Nanobody variants against an archaeal MIP18 family-like protein

A lysine stands out at this site on an archaeal MIP18 family-like domain-containing protein, offering a positive charge on a helical face that is largely nonpolar. All structures and binding outcomes here are computed predictions, and none comes from an assay.

The target sequence is: MMKCGRIINIRFLFFSQTLWRRTVLTELEEKVRKEVGNVVDPETGLTFGQMNMITSVKETEPGVVQIEFVPSSPFCPIAFKLAMDVKNAAAKVEGVKRAIVHCRGHTMEEAINKMVNK

The starting nanobody, numbered sequentially along the chain, is: ELQLVESGGGLVQAGGSLTVSCAASGFTFSDSLLGWSRQAPGKERELVAMINPGSNTAYADTVEGRFTISRDNAKNTLYLQMNSLKPEDTAMYYCVAIIDVRVGGRIIPAMYWGQGTQVTVSG

That lysine, target K81, lies against binder L33, I98 and P109 and forms a salt bridge with binder D100. Around it, target P77, I78, F80 and M84 make a hydrophobic surface. Each variant is made from the best design so far, the working design, and compared with it.

N56D changes a CDR2 asparagine that rests against target K118. The mutation is predicted to stabilize the complex, and it is carried forward. The aspartate keeps the contact and adds a salt bridge to K118, which probably outweighs the losses elsewhere, including the bridge from binder E64 to target K114.

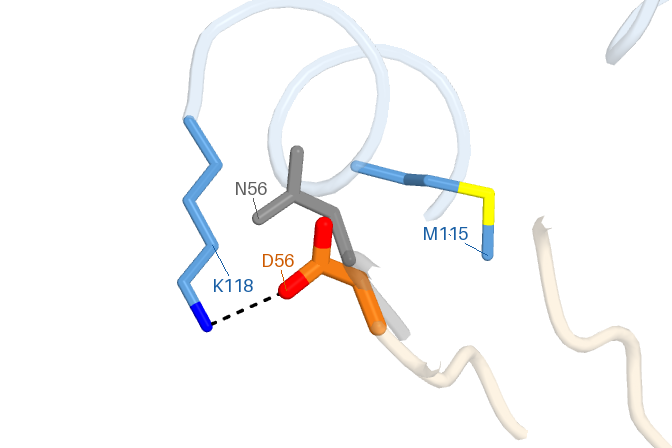
N56D is shown with the old side chain in gray, the new one in orange, and target M115 and K118 in blue. In every panel, a dashed line is a polar contact in that particular model; only those that persist from model to model count as bonds in the text.

P109W replaces a CDR3 proline nestled among target P42, I78 and K81. The predicted outcome is a large loss against the working design. Tryptophan keeps those partners and reaches target D41, but binder I108 leaves target V40, suggesting that the bulky ring disturbs the loop.

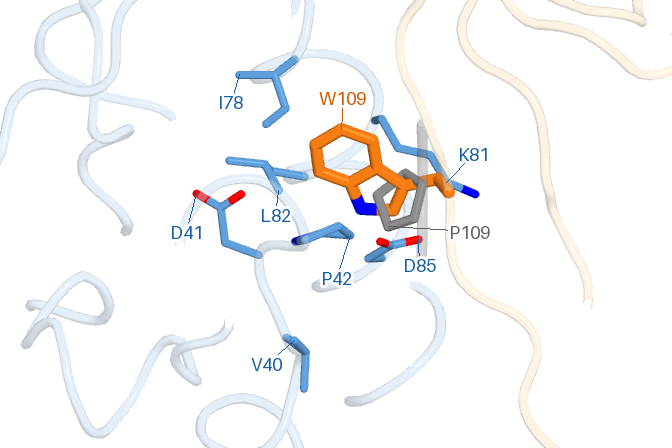
P109W is shown with target V40, D41, P42, I78 and K81.

P109Q puts a flexible, polar glutamine at the same spot. With it, the complex is expected to be far less stable. No reliable binding geometry emerges, so I can only infer that the loop misses proline's rigidity or its compact nonpolar ring.

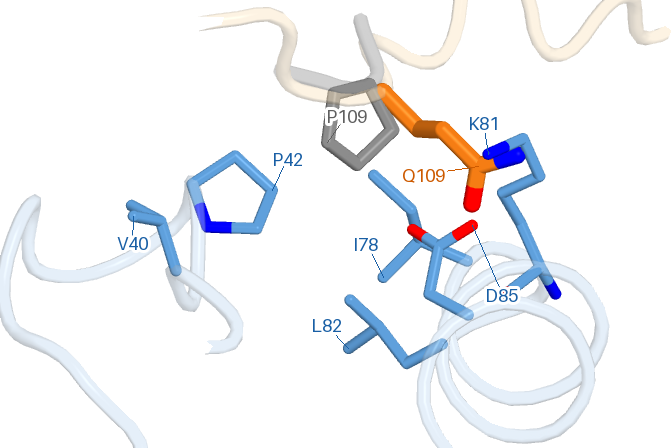
P109Q is laid onto the earlier design's pose, near target P42, I78 and K81.

D100K reverses the charge of the CDR3 aspartate that pairs with target K81 and lies near target D85. Predicted binding comes out far weaker than for the working design. The binder cannot be placed with confidence, but trading attraction to K81 for repulsion is a likely cause.

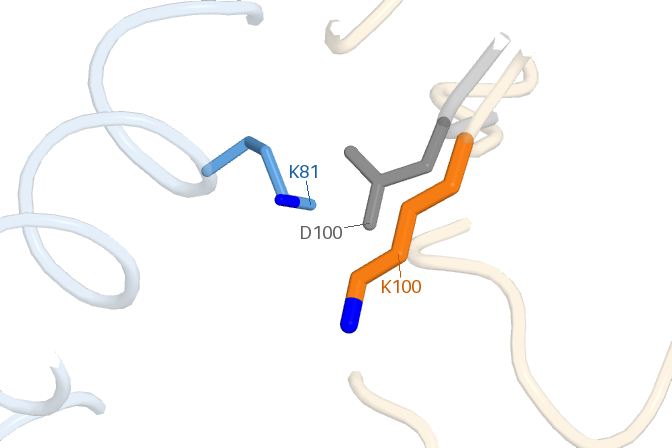
D100K is shown with target K81.

L33V, T57A and I98V shorten three side chains together. L33 in CDR1 meets target F80 and K81, T57 in CDR2 grazes target M115, and I98 in CDR3 covers target P77, I78 and K81. Put simply, this binder is predicted to stick far less tightly. V33 exchanges F80 for target M84, and V98 loses P77. Thinner hydrophobic packing may be responsible, though no single mutation can be blamed.

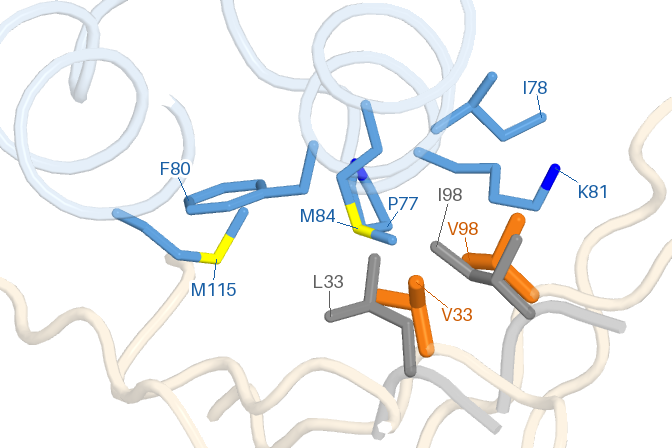
L33V and I98V are shown with target P77, I78, F80, K81 and M84.

The next variant combines L33I, facing target F80 and K81, with A110R and M111A in CDR3. Binder A110 has no lasting contact, while binder M111 touches target C76, P77 and I78. The computed effect is to strengthen binding, and all three join the working design. I33 keeps the leucine's partners, R110 just brushes I78, and the new alanine retains only I78. Binder I108 gains target P42 and binder P109 gains target L82, so CDR3 may settle better, but the credit cannot be divided.

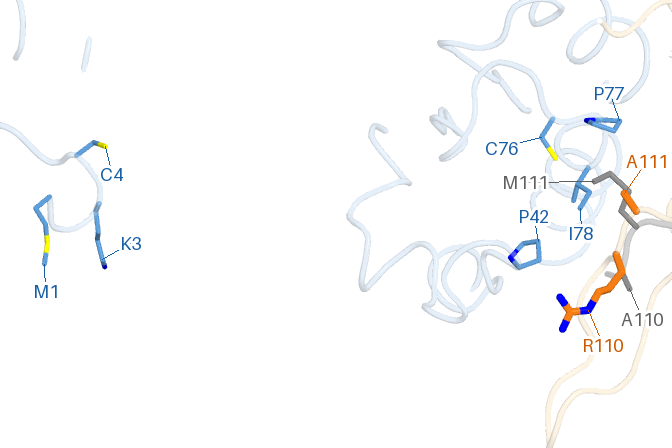
M111A and A110R are shown with target P42, C76, P77 and I78.

Y59L, I98F and R106L alter a CDR2 tyrosine skimming target M108 and A111, the isoleucine over target P77, I78 and K81, and a CDR3 arginine against target V40. Together they are predicted to destabilize the complex severely. There is no dependable pose to interpret. Phenylalanine could crowd the helix, but either other mutation may contribute.

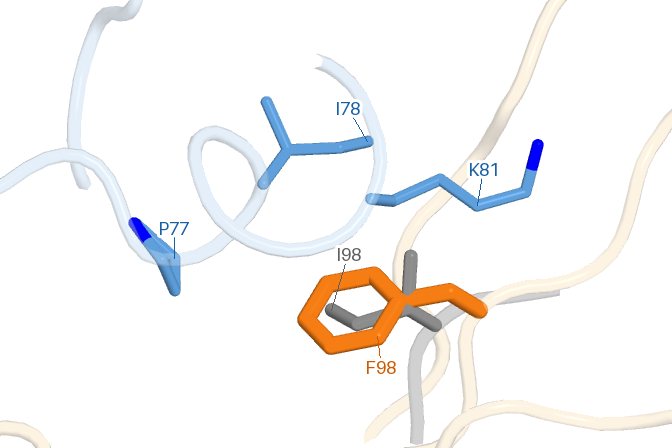
I98F is shown with target P77, I78 and K81.

D100W swaps the acidic partner of target K81 for a large, neutral ring. The modelled result is a heavy loss, and the binder's placement becomes uncertain. As with lysine at this position, the simplest reading is that the salt bridge is missed.

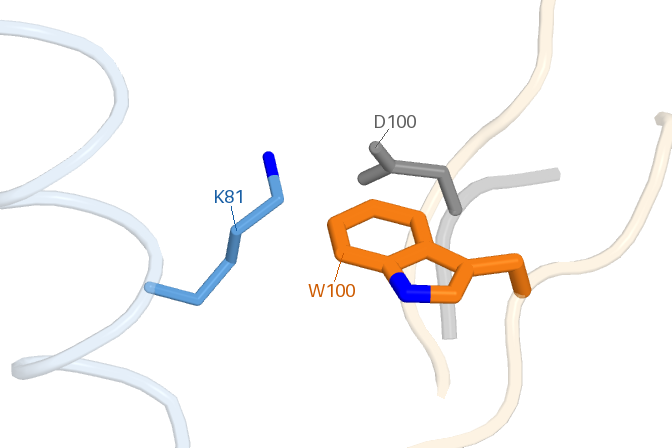
D100W is shown with target K81.

D100E lengthens that same partner of K81 by one methylene. The complex is expected to be about as stable as before, so D100 stays. Glutamate preserves the bridge and remains near target D85. Taken with the lysine and tryptophan variants, this suggests that negative charge matters more here than exact length.

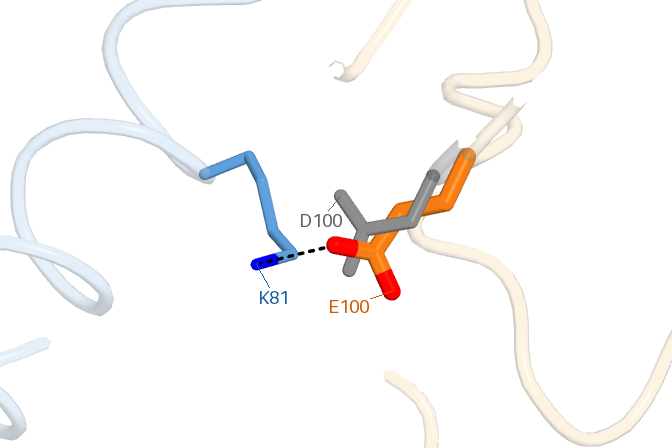
D100E is shown with target K81.

I51D changes a CDR2 isoleucine that makes only glancing contact with target M115. Computed binding comes out weaker than for the working design. The aspartate finds no steady partner, while binder I33 loses target F80 and binder D56 loses its packing against target K118. This position usually points into a nanobody's core, so a charge may unsettle the neighboring loops.

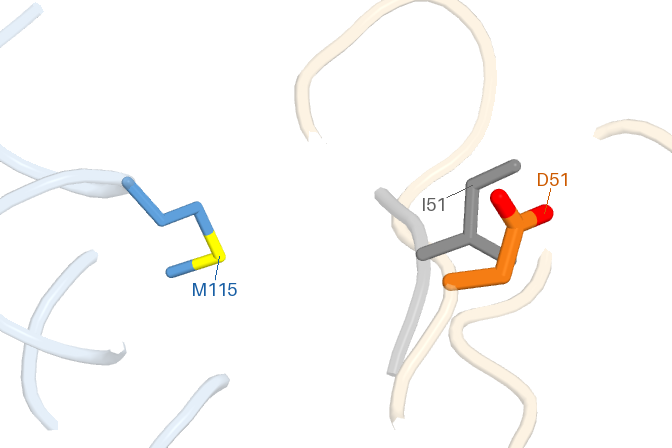
I51D is shown with target M115.

P109W is now made in the current working design, where the proline touches target I78, K81 and L82. The binder is predicted to hold far less tightly. Tryptophan adds target P42 and a hydrogen bond to target D85, yet the bridge from binder D100 to K81 disappears. The added contacts apparently cannot pay for disturbing the loop.

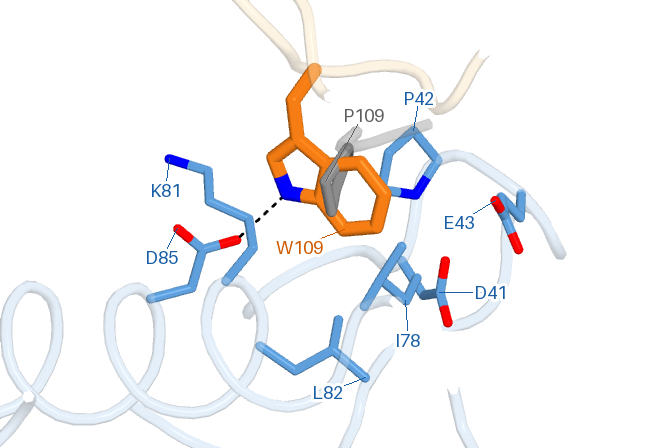
P109W is shown with target P42, I78, K81, L82 and D85.

M50L replaces a CDR2 methionine lying across target P77 and F80. This leaves predicted binding essentially as it is, and M50 is retained. Leucine keeps F80 but gives up P77, while binder N52 takes over from binder A58 against F80. These small adjustments seem to cancel.

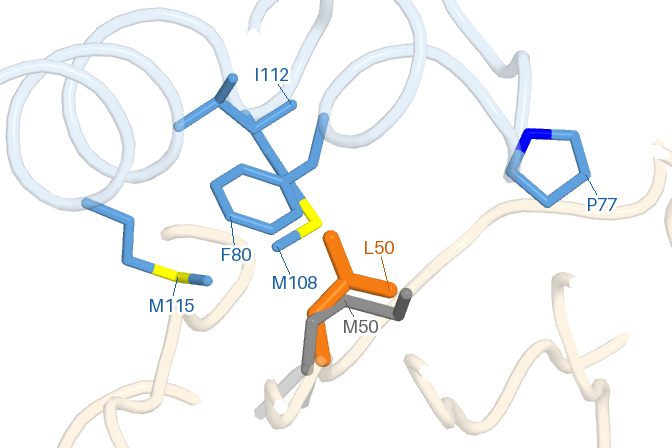
M50L is shown with target P77, F80 and M115.

I33W, I98Y and P109I enlarge three residues around target K81, which between them also touch target P77, I78, F80 and L82. The combination is predicted to destabilize the complex greatly. W33 adds target M84 and M115, Y98 hydrogen bonds to the P77 backbone but loses K81, and I109 keeps the proline's partners. These contacts do not explain so large a drop, though losing the proline is a plausible contributor.

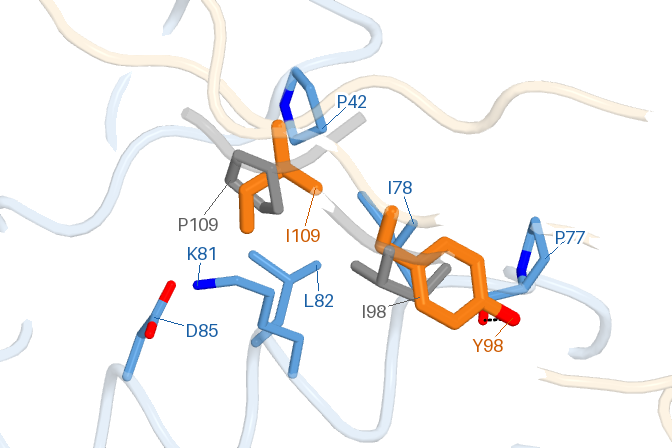
P109I and I98Y are shown with target P77, I78, K81 and L82.

M50D, V96L and P109E change the methionine on target P77 and F80, a CDR3 valine at the edge of P77, and the proline on target I78, K81 and L82. The computed outcome is a large loss, with no trustworthy pose. Two carboxylates facing mostly nonpolar surface would be costly to strip of water, although the three effects cannot be separated.

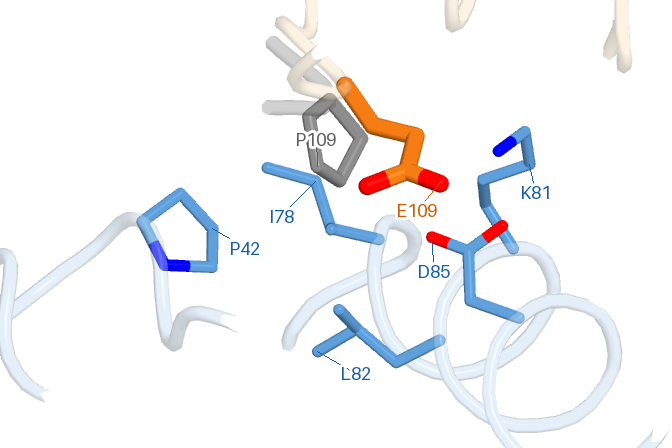
P109E is laid onto the earlier design's pose, near target I78, K81, L82 and D85.

I98W puts the largest side chain where isoleucine meets target P77, I78 and K81. With it, the complex is expected to be far less stable. No convincing arrangement is found, and I suspect the space against the helix is too tight for an indole.

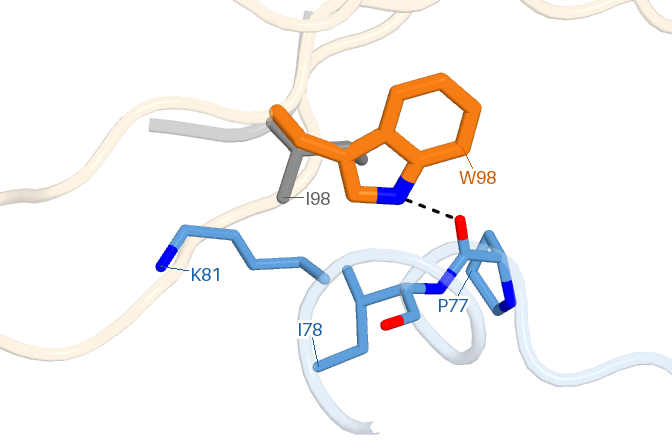
I98W is shown with target P77, I78 and K81.

I33F brings an aromatic ring to the CDR1 position touching target F80 and K81. Predicted binding comes out stronger, and F33 enters the working design. It keeps both contacts and adds target M84, probably because its flat face covers more of this nonpolar patch.

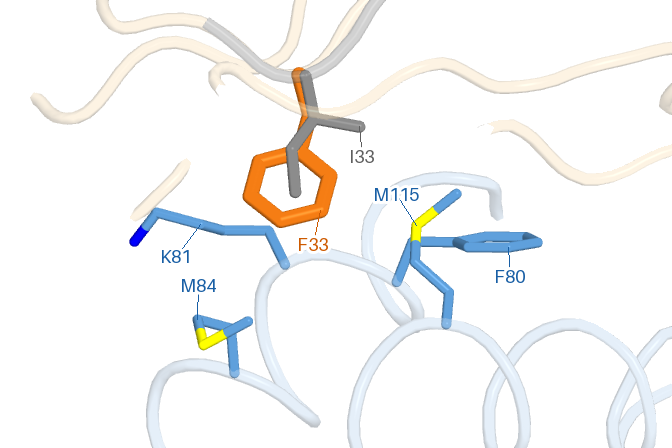
I33F is shown with target F80, K81, M84 and M115.

F33L, S55G and I98V trim the ring on target F80, K81 and M84, a CDR2 serine without a stable contact, and the isoleucine on target P77, I78 and K81. This binder is predicted to stick less tightly, so the working design stands. L33 loses M84, whereas V98 keeps its partners and G55 still has none. That points toward the missing ring, without excluding the other two mutations.

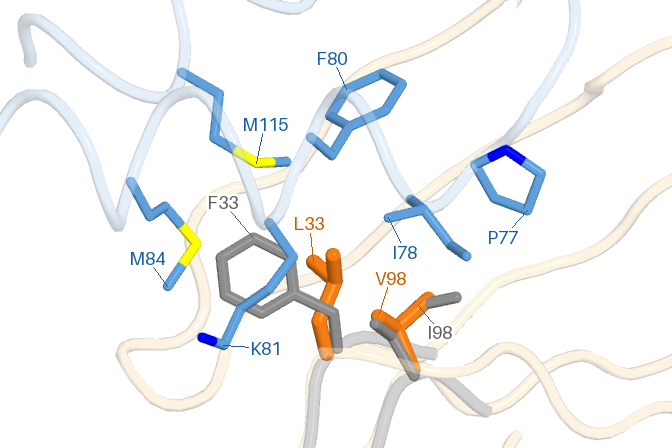
F33L and I98V are shown with target P77, I78, F80, K81 and M84.

The best design overall carries L33F, N56D, A110R and M111A relative to the start. It is predicted to bind far better than the starting nanobody, and its interface is modelled with confidence.

Its sequence is: ELQLVESGGGLVQAGGSLTVSCAASGFTFSDSFLGWSRQAPGKERELVAMINPGSDTAYADTVEGRFTISRDNAKNTLYLQMNSLKPEDTAMYYCVAIIDVRVGGRIIPRAYWGQGTQVTVSG

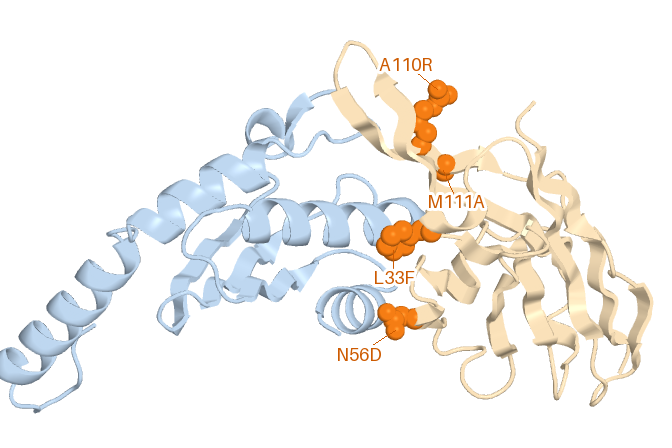
The final complex is shown with the target in pale blue, the binder in pale orange, and side chains that differ from the start as orange spheres.

The predictions favor a binder that surrounds target K81 with well-fitted nonpolar side chains and answers its charge. On the binder, that means phenylalanine at 33 across target F80, K81 and M84, isoleucine at 98 against target P77 and I78, proline at 109, and either aspartate or glutamate at 100. They also favor aspartate at 56 to pair with target K118, and methionine or leucine at 50 against F80. Arginine at 110 and alanine at 111 are supported only as part of a combined change.

The predictions argue against replacing binder P109, removing the acid at 100, or putting an acid at 51. Every variant with an aromatic residue or valine at 98 also fares worse, though only tryptophan is tested alone. Extra contacts from a bigger side chain are not enough on this target, where size and charge appear to need matching position by position.